The binder covers a patch on a bacterial Stage 0 sporulation protein A homolog where a largely nonpolar loop runs between helices bearing charged side chains. All structures and binding outcomes here come from computation, and none has been measured.

Target sequence: MNILVMDDEEEICKIFINWLSAEGHKVKSVLTGREAIELVKNEYFNVAFLDIIMPGIPGNIVLEEIKKISPETKVVMITGKLMNDYLLNKLIQKGAYGCIQKPFGIEEIKETLV

Starting binder: MFNDEREKFGGLSKKEKKFYKNPAAWKKRLKELGLSDDDIEMIEIVAEELDGEDAYYTIFSAIDLFEEKKRKQ

The predicted pose of the binder on its target:
């Protein structure tokens, strides 16, 4: 699959690249929401992993922009300890396919790709 | 390469940055730009989890995006 990862933490991006590339996926990572939006305008991604809490364009806005540009892209939100049912439901209403809560392992990532 | 909005924010004076520290002001501006109350609520939640300058930069980035979109319409 073609996979986009947006997280301002380089270590998180490296984890996604290492695990998903070993599984045969094509992974691109960006550190900012504007970069994510620009990539989606020029390339198709099957799945996008978006961190909600990061400096710059907020993850919920990036979600909406990506779904507007590429409705077929499955967007999975990466969350910290903030996620409750209210916020999760709001993200699903905005088009999120699902979420992964930090801290996470490879199994949580793999489950989103089934 | 995509550091333009971070540099743009960093170039603001202390007085100009004060706008992004005032929730009443920046929420009103986002509403004028067409964002829903739900979007603004989530932006505030994200900003509250960020530290200092990163919170204000996040507000600036959201406004800058939607101001850019308005200019291109």
């Amino acid at each position: 699959m073609n996979i986009l990862v947006m997280d301002d933490e380089e270590e998180i991006c490296k984890i996604f690249i290492n695990w998903l590339s070993a599984e045969g996926h094509k992974v691109k990572s960006v550190l900012t929401g504007r970069e994510a939006i620009e990539l989606v305008k020029n390339e198709y991604f099957n799945v996008a992993f978006l961190d909600i809490i990061m400096p710059g364009i907020p993850g919920n806005i990036v979600l909406e922009e990506i779904k507007k540009i590429s409705p077929e892209t499955k967007v999975v939100m990466i969350t910290g300890k903030l996620m409750n049912d209210y916020l999760l439901n709001k993200l699903i209403q905005k088009g999120a396919y699902g979420c992964i809560q930090k801290p996470f392992g490879i199994e949580e990532i793999k489950e989103t790709l089934v | 390469m995509f550091n333009d909005e971070r540099e743009k924010f960093g170039g603001l004076s202390k007085k100009e940055k004060k706008f992004y520290k005032n929730p009443a002001a920046w929420k009103k501006r986002l509403k004028e730009l067409g964002l829903s109350d739900d979007d603004i609520e989530m932006i505030e939640i994200v900003a509250e989890e960020l530290d200092g300058e990163d919170a204000y930069y996040t507000i600036f980035s959201a406004i800058d995006l939607f101001e850019e979109k308005k200019r291109k319409q």

The binder's fourth and fifth helices lie across the target's loop from Ile53 to Pro58 and the neighboring Ile61. The target's Arg34 flanks one side, with Tyr86, Leu87, Lys90 and Lys94 on the other. Every swap is in the binder, and each mutant is built on and compared with the working design, the best so far.

For E41G+M42K+T58N, predicted binding is greatly weakened. Binder Glu41 had hydrogen-bonded to target Tyr86, Met42 lay against target Asn60 and Leu91, and Thr58 bonded to the backbone of target Gly56. The mutant has no reliable pose. Putting lysine in a partly greasy site near target lysines may be costly, but the swaps cannot be separated.

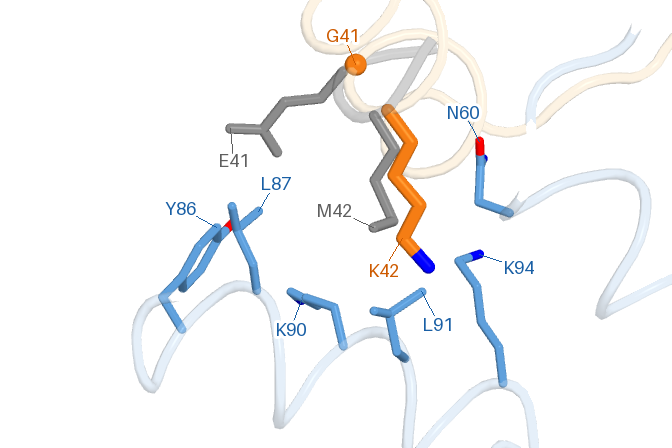
M42K and E41G, laid onto the earlier design's pose near target Asn60, Tyr86 and Leu91, with old side chains gray, new ones orange and target residues blue. Here and below, any dashes link polar atoms that lie close in one sampled model; the text follows the consensus of the predictions, so the two can differ.

In a word, the prediction for I43V is neutral. Valine reaches target Pro58 and Ile61 as isoleucine does, so the lost carbon seems dispensable. The working design keeps Ile43.

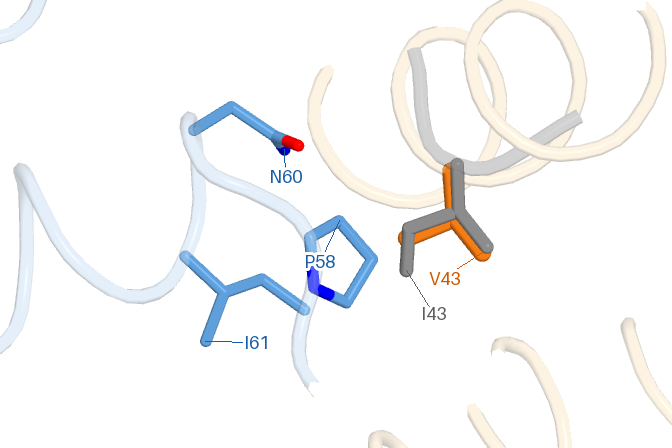
I43V beside target Pro58 and Ile61.

With E5D+I43F, the binder is predicted to be looser. Binder Asp5 preserves the salt bridge to target Arg34, and Phe43 still meets target Pro58 and Ile61. Nearby, binder Asp39 and Ser61 lose packing while Thr58 and Leu65 gain some. The contacts offer no clear explanation.

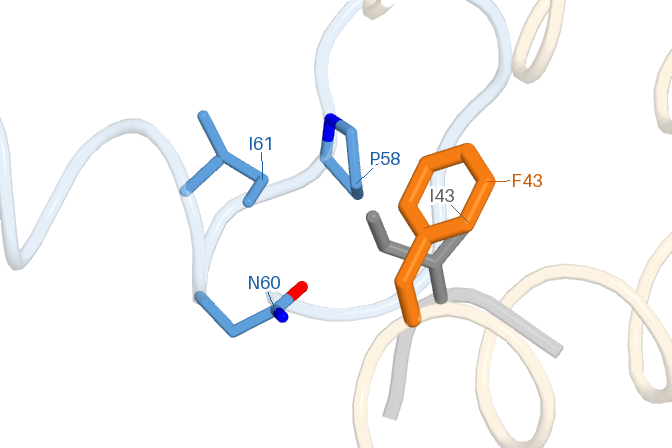
I43F beside target Pro58 and Ile61.

The short version for S36Y+S61W+D64Y is much worse predicted binding. Binder Ser36 only grazed target Lys94, but Ser61 sat against target Gly56 and Ile57, and Asp64 paired with target Arg34. No dependable pose emerges. Tryptophan may be too large to lie against the loop, and tyrosine cannot replace the acid's charge.

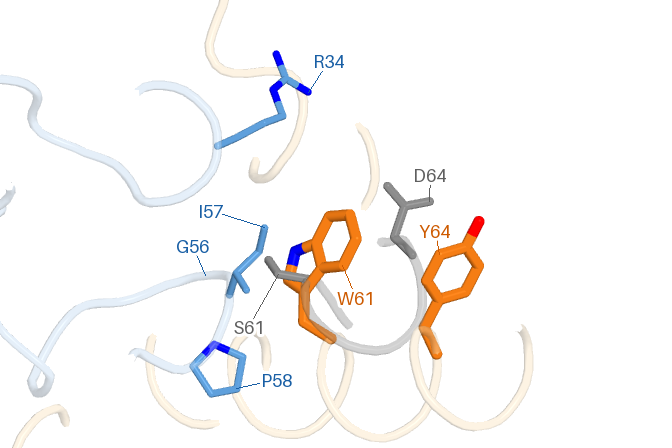
S61W and D64Y near target Arg34, Gly56 and Ile57.

For D38E+D39S+L65F, predicted binding improves. The longer binder Glu38 bridges to target Lys94 as well as Lys90. Ser39 gives up the aspartate's bridge to Lys94 and its packing on target Ile61, but replaces a like-charge approach to target Glu64 with a hydrogen bond. Where binder Leu65 touched only target Ile57, phenylalanine also covers Ile37, Ile61 and Glu65. Any of these could contribute, and all three swaps enter the working design.

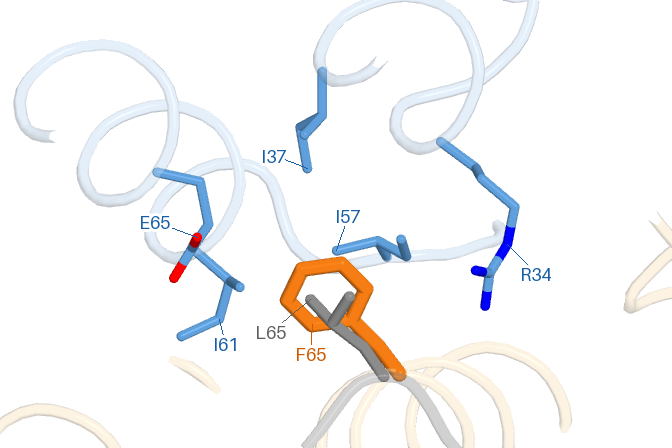
L65F among target Ile37, Ile57, Ile61 and Glu65.

S39N+M42F+F65K comes out far worse in the prediction. The swaps alter binder Ser39, which bonded to target Glu64, put a rigid ring where Met42 fitted among target Asn60, Leu87, Lys90 and Leu91, and replace the ring covering the target's isoleucines with a charge. Crowding or lost nonpolar packing could be responsible, though there is no trustworthy pose to inspect.

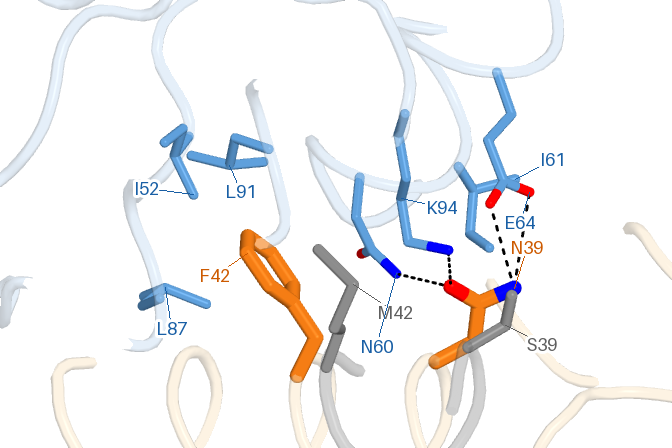
M42F and S39N near target Asn60, Glu64, Leu87 and Leu91.

E5Q+I43V+T58Q is expected to bind more loosely. Binder Gln5 still touches target Arg34 but cannot form a salt bridge. Gln58 moves the backbone hydrogen bond from target Gly56 to Met54, and binder Leu50 loses target Pro55. Val43 keeps its partners and was neutral earlier, which casts suspicion on the two glutamines.

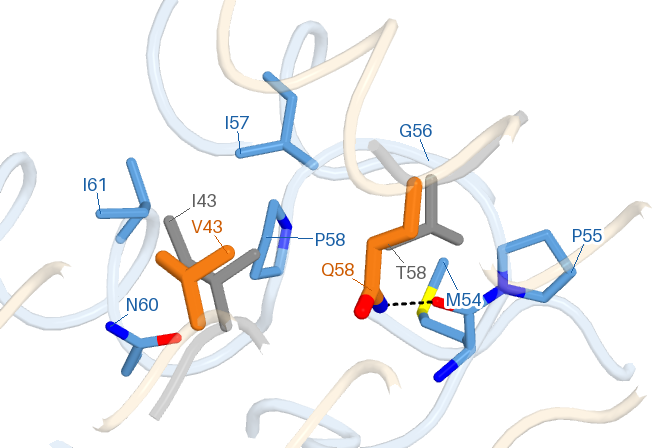
T58Q and I43V near target Met54, Gly56, Pro58 and Ile61.

The short version for E41Q is no predicted change. The amide packs against target Tyr86 and hydrogen-bonds to it just as the acid does, suggesting that this contact needs no charge. The working design keeps Glu41.

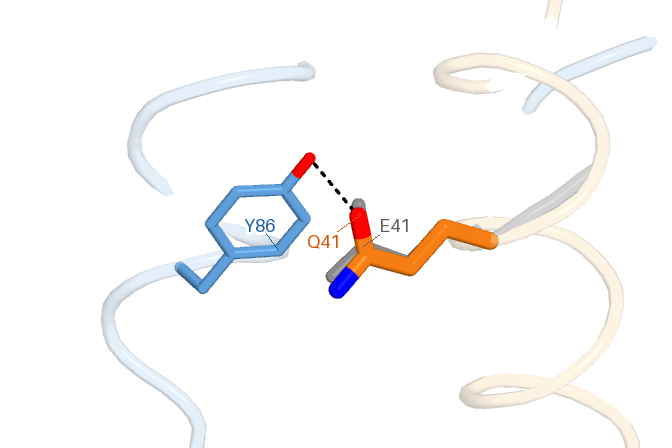
E41Q beside target Tyr86.

For V46I, computed binding improves. Binder Val46 rested on target Ile53 and Pro58, and isoleucine extends that contact to Ile52, Asn60 and Leu87. The added carbon appears to fill spare room between the target's loop and the adjoining helix. This swap acts alone, so it earns the credit, and it joins the working design.

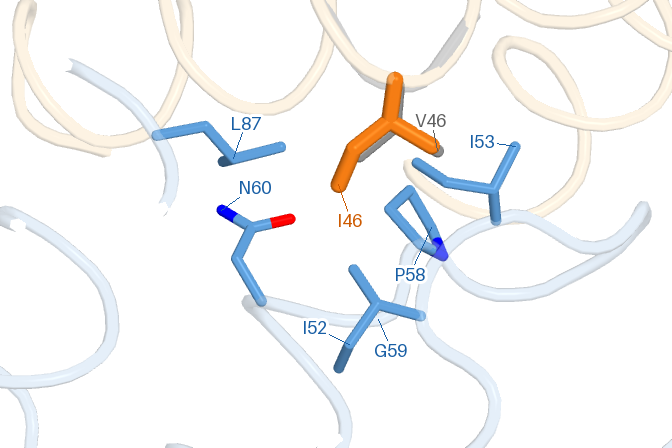
V46I among target Ile52, Ile53, Pro58, Asn60 and Leu87.

The one-word prediction for E5R+E68N is worse. Both binder glutamates had formed salt bridges with target Arg34. Now Arg5 brings a positive charge up against it, and Asn68 makes no lasting contact. Losing attraction while adding repulsion is a plausible cause, and the swaps are dropped.

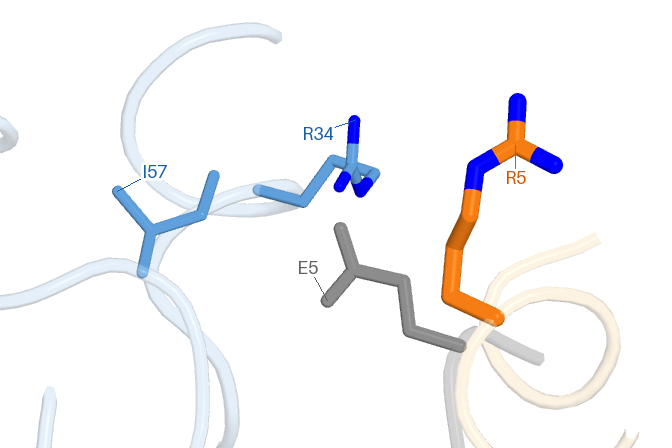
E5R near target Arg34 and Ile57.

With D54T+D64N, modelled binding is looser. Binder Thr54 touches target Pro55 as the aspartate did, but Asn64 only brushes target Arg34, where Asp64 made a salt bridge. Packing also slips at binder Glu5, Ile46 and Leu50. The missing charge is a likely contributor, though it is not tested alone.

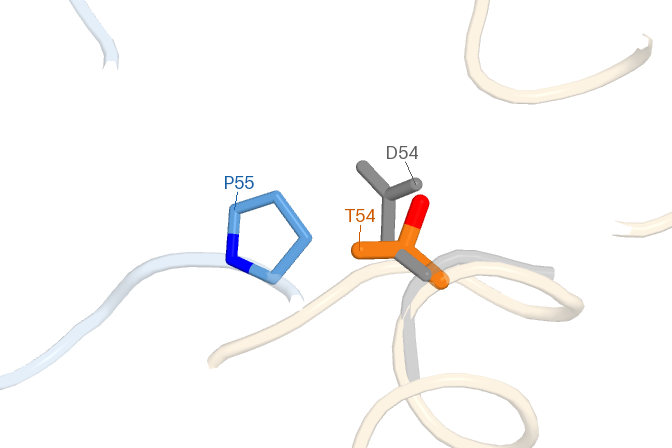
D54T beside target Pro55.

E41F+F66G+E68G comes down to worse predicted binding. Binder Phe41 lies against target Tyr86 without the old hydrogen bond. The glycines remove Phe66's packing on target Ile61 and Glu68's bridge to target Arg34. Glycine also tends to destabilize helices, so there are several possible causes.

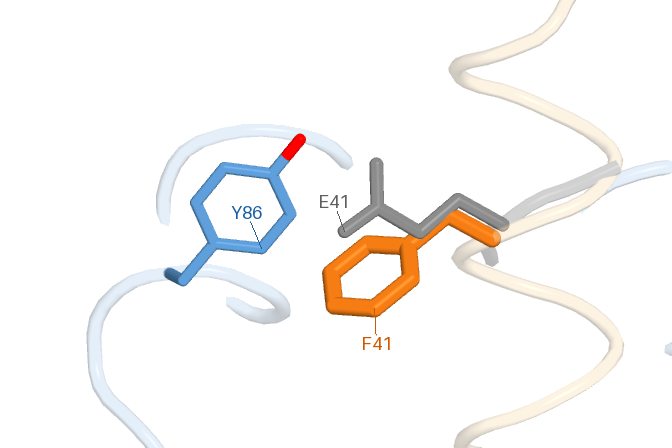
E41F beside target Tyr86.

For E5R+R6S, predicted binding is weakened. Binder Arg6 had only skimmed target Pro55, and Ser6 has no consistent partner. This time Arg5 makes no stable target contact, so the bridge to target Arg34 is simply absent. That loss is common to both mutants with arginine here and may matter even without direct repulsion.

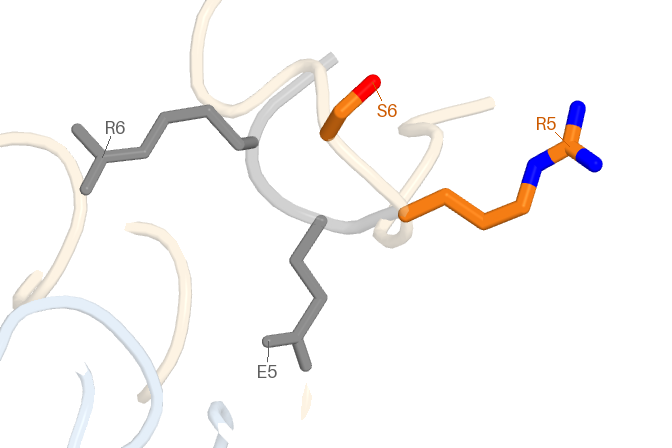
E5R and R6S, with the old binder laid onto the new pose and no target residue near enough to draw.

In a word, L35M+K69E is predicted to be worse. Binder Met35 settles against target Ile61, which leucine scarcely reached. Binder Lys69 had paired with target Glu65 while sitting near target Lys68, and Glu69 engages neither. The lost salt bridge may outweigh the added packing.

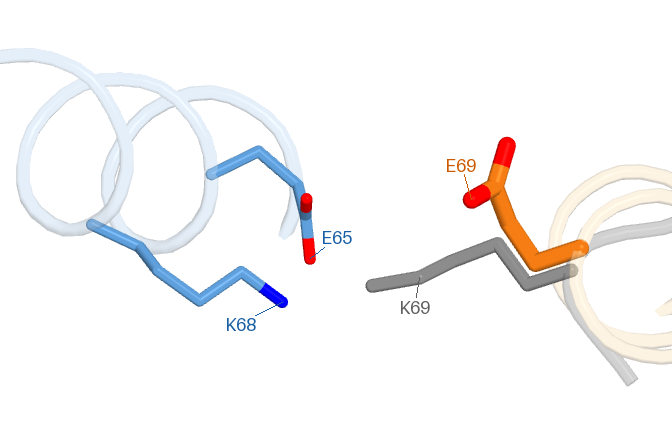
K69E near target Glu65 and Lys68.

With S61A, the binder is computed to be on par with the working design. Alanine sits against target Gly56 and Ile57 just as serine does, so the hydroxyl appears unnecessary. Ser61 stays.

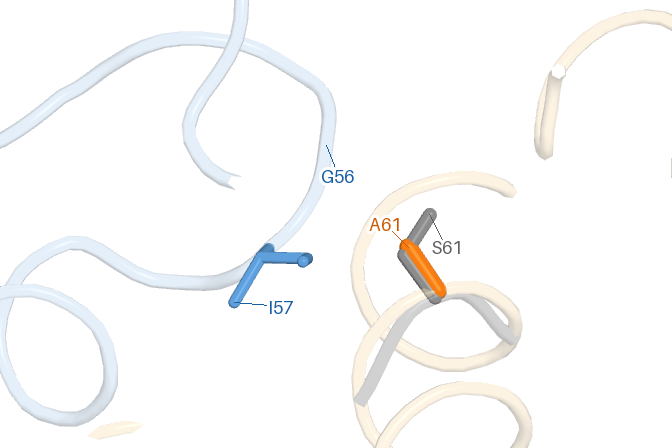
S61A against target Gly56 and Ile57.

The short version for E38D+I46V is worse expected binding. Both swaps restore shorter starting residues. Binder Asp38 holds target Lys90 but loses Lys94, which picks up a hydrogen bond from binder Ser39. Val46 withdraws from target Ile52, Asn60 and Leu87, and binder Ile45 loses its packing on target Asn84, Tyr86 and Leu87. This agrees with the earlier gain from Ile46, although the shorter acid may share the blame.

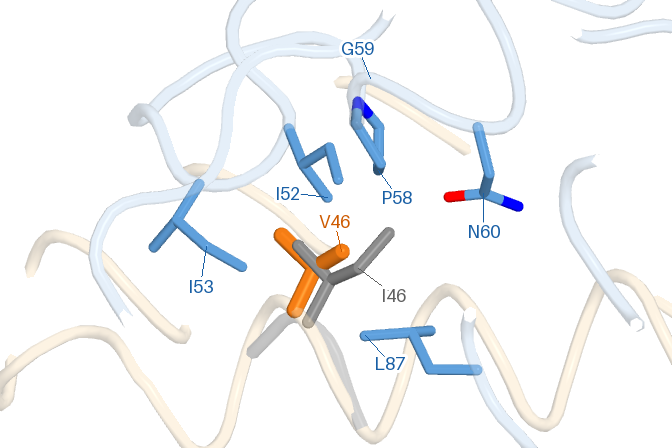
I46V among target Ile52, Ile53, Pro58, Asn60 and Leu87.

For M1S+M42L, predicted binding improves. Binder position 1 has no persistent target contact with either residue. Leu42 retains methionine's contacts with target Asn60, Leu87 and Lys90 and adds Tyr86 and Lys94. A better fit of the branched side chain is the likelier explanation, though it is not isolated. Both swaps are kept.

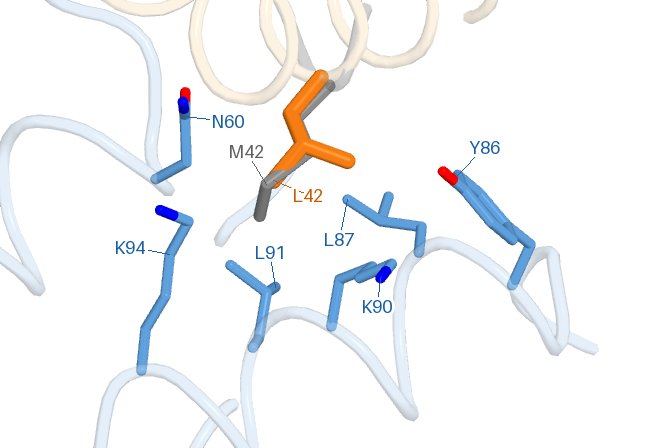
M42L among target Asn60, Tyr86, Leu87, Lys90 and Lys94.

The best design overall carries M1S+D38E+D39S+M42L+V46I+L65F. It is predicted to bind far better than the starting binder, with a confidently modelled interface.

Final binder: SFNDEREKFGGLSKKEKKFYKNPAAWKKRLKELGLSDESIELIEIIAEELDGEDAYYTIFSAIDFFEEKKRKQ

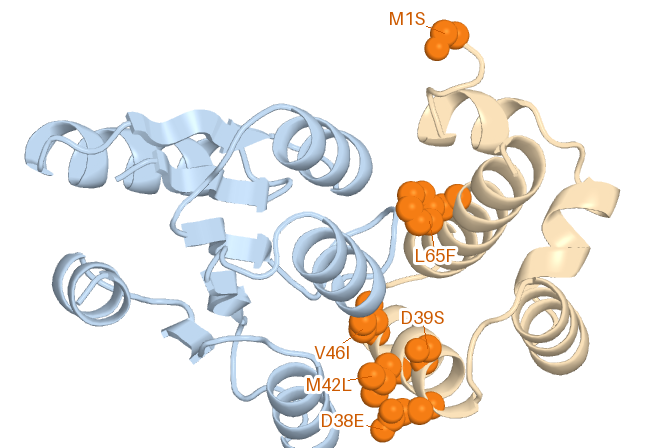
The final complex, with the target pale blue, the binder pale orange and side chains that differ from the start as orange spheres.

Against this target, the predictions favor a closely fitted nonpolar center. Isoleucine at binder position 46, reaching from the target's loop to Leu87, has the most direct support. The best design adds leucine at 42 against target Tyr86 and Leu87, and phenylalanine at 65 over target Ile37, Ile57 and Ile61, with binder Phe66 also on Ile61. Binder position 43 accepts isoleucine or valine, and 61 accepts a small serine or alanine against the loop.

Around that center, the predictions favor complementary charges and hydrogen bonds. Acids at binder positions 5, 64 and 68 surround target Arg34, Glu38 reaches target Lys90 and Lys94, and Lys69 pairs with target Glu65. Binder Ser39 bonds to target Glu64, Thr58 to the backbone of target Gly56, and either glutamate or glutamine at 41 to target Tyr86.

The changes to avoid are removing or reversing those charges, shortening position 46, placing lysine at 42 or 65, and putting large rings at 42, 43 or 61. Most of these appear only alongside other swaps, so they are cautions drawn from combined predictions, with the individual costs unresolved.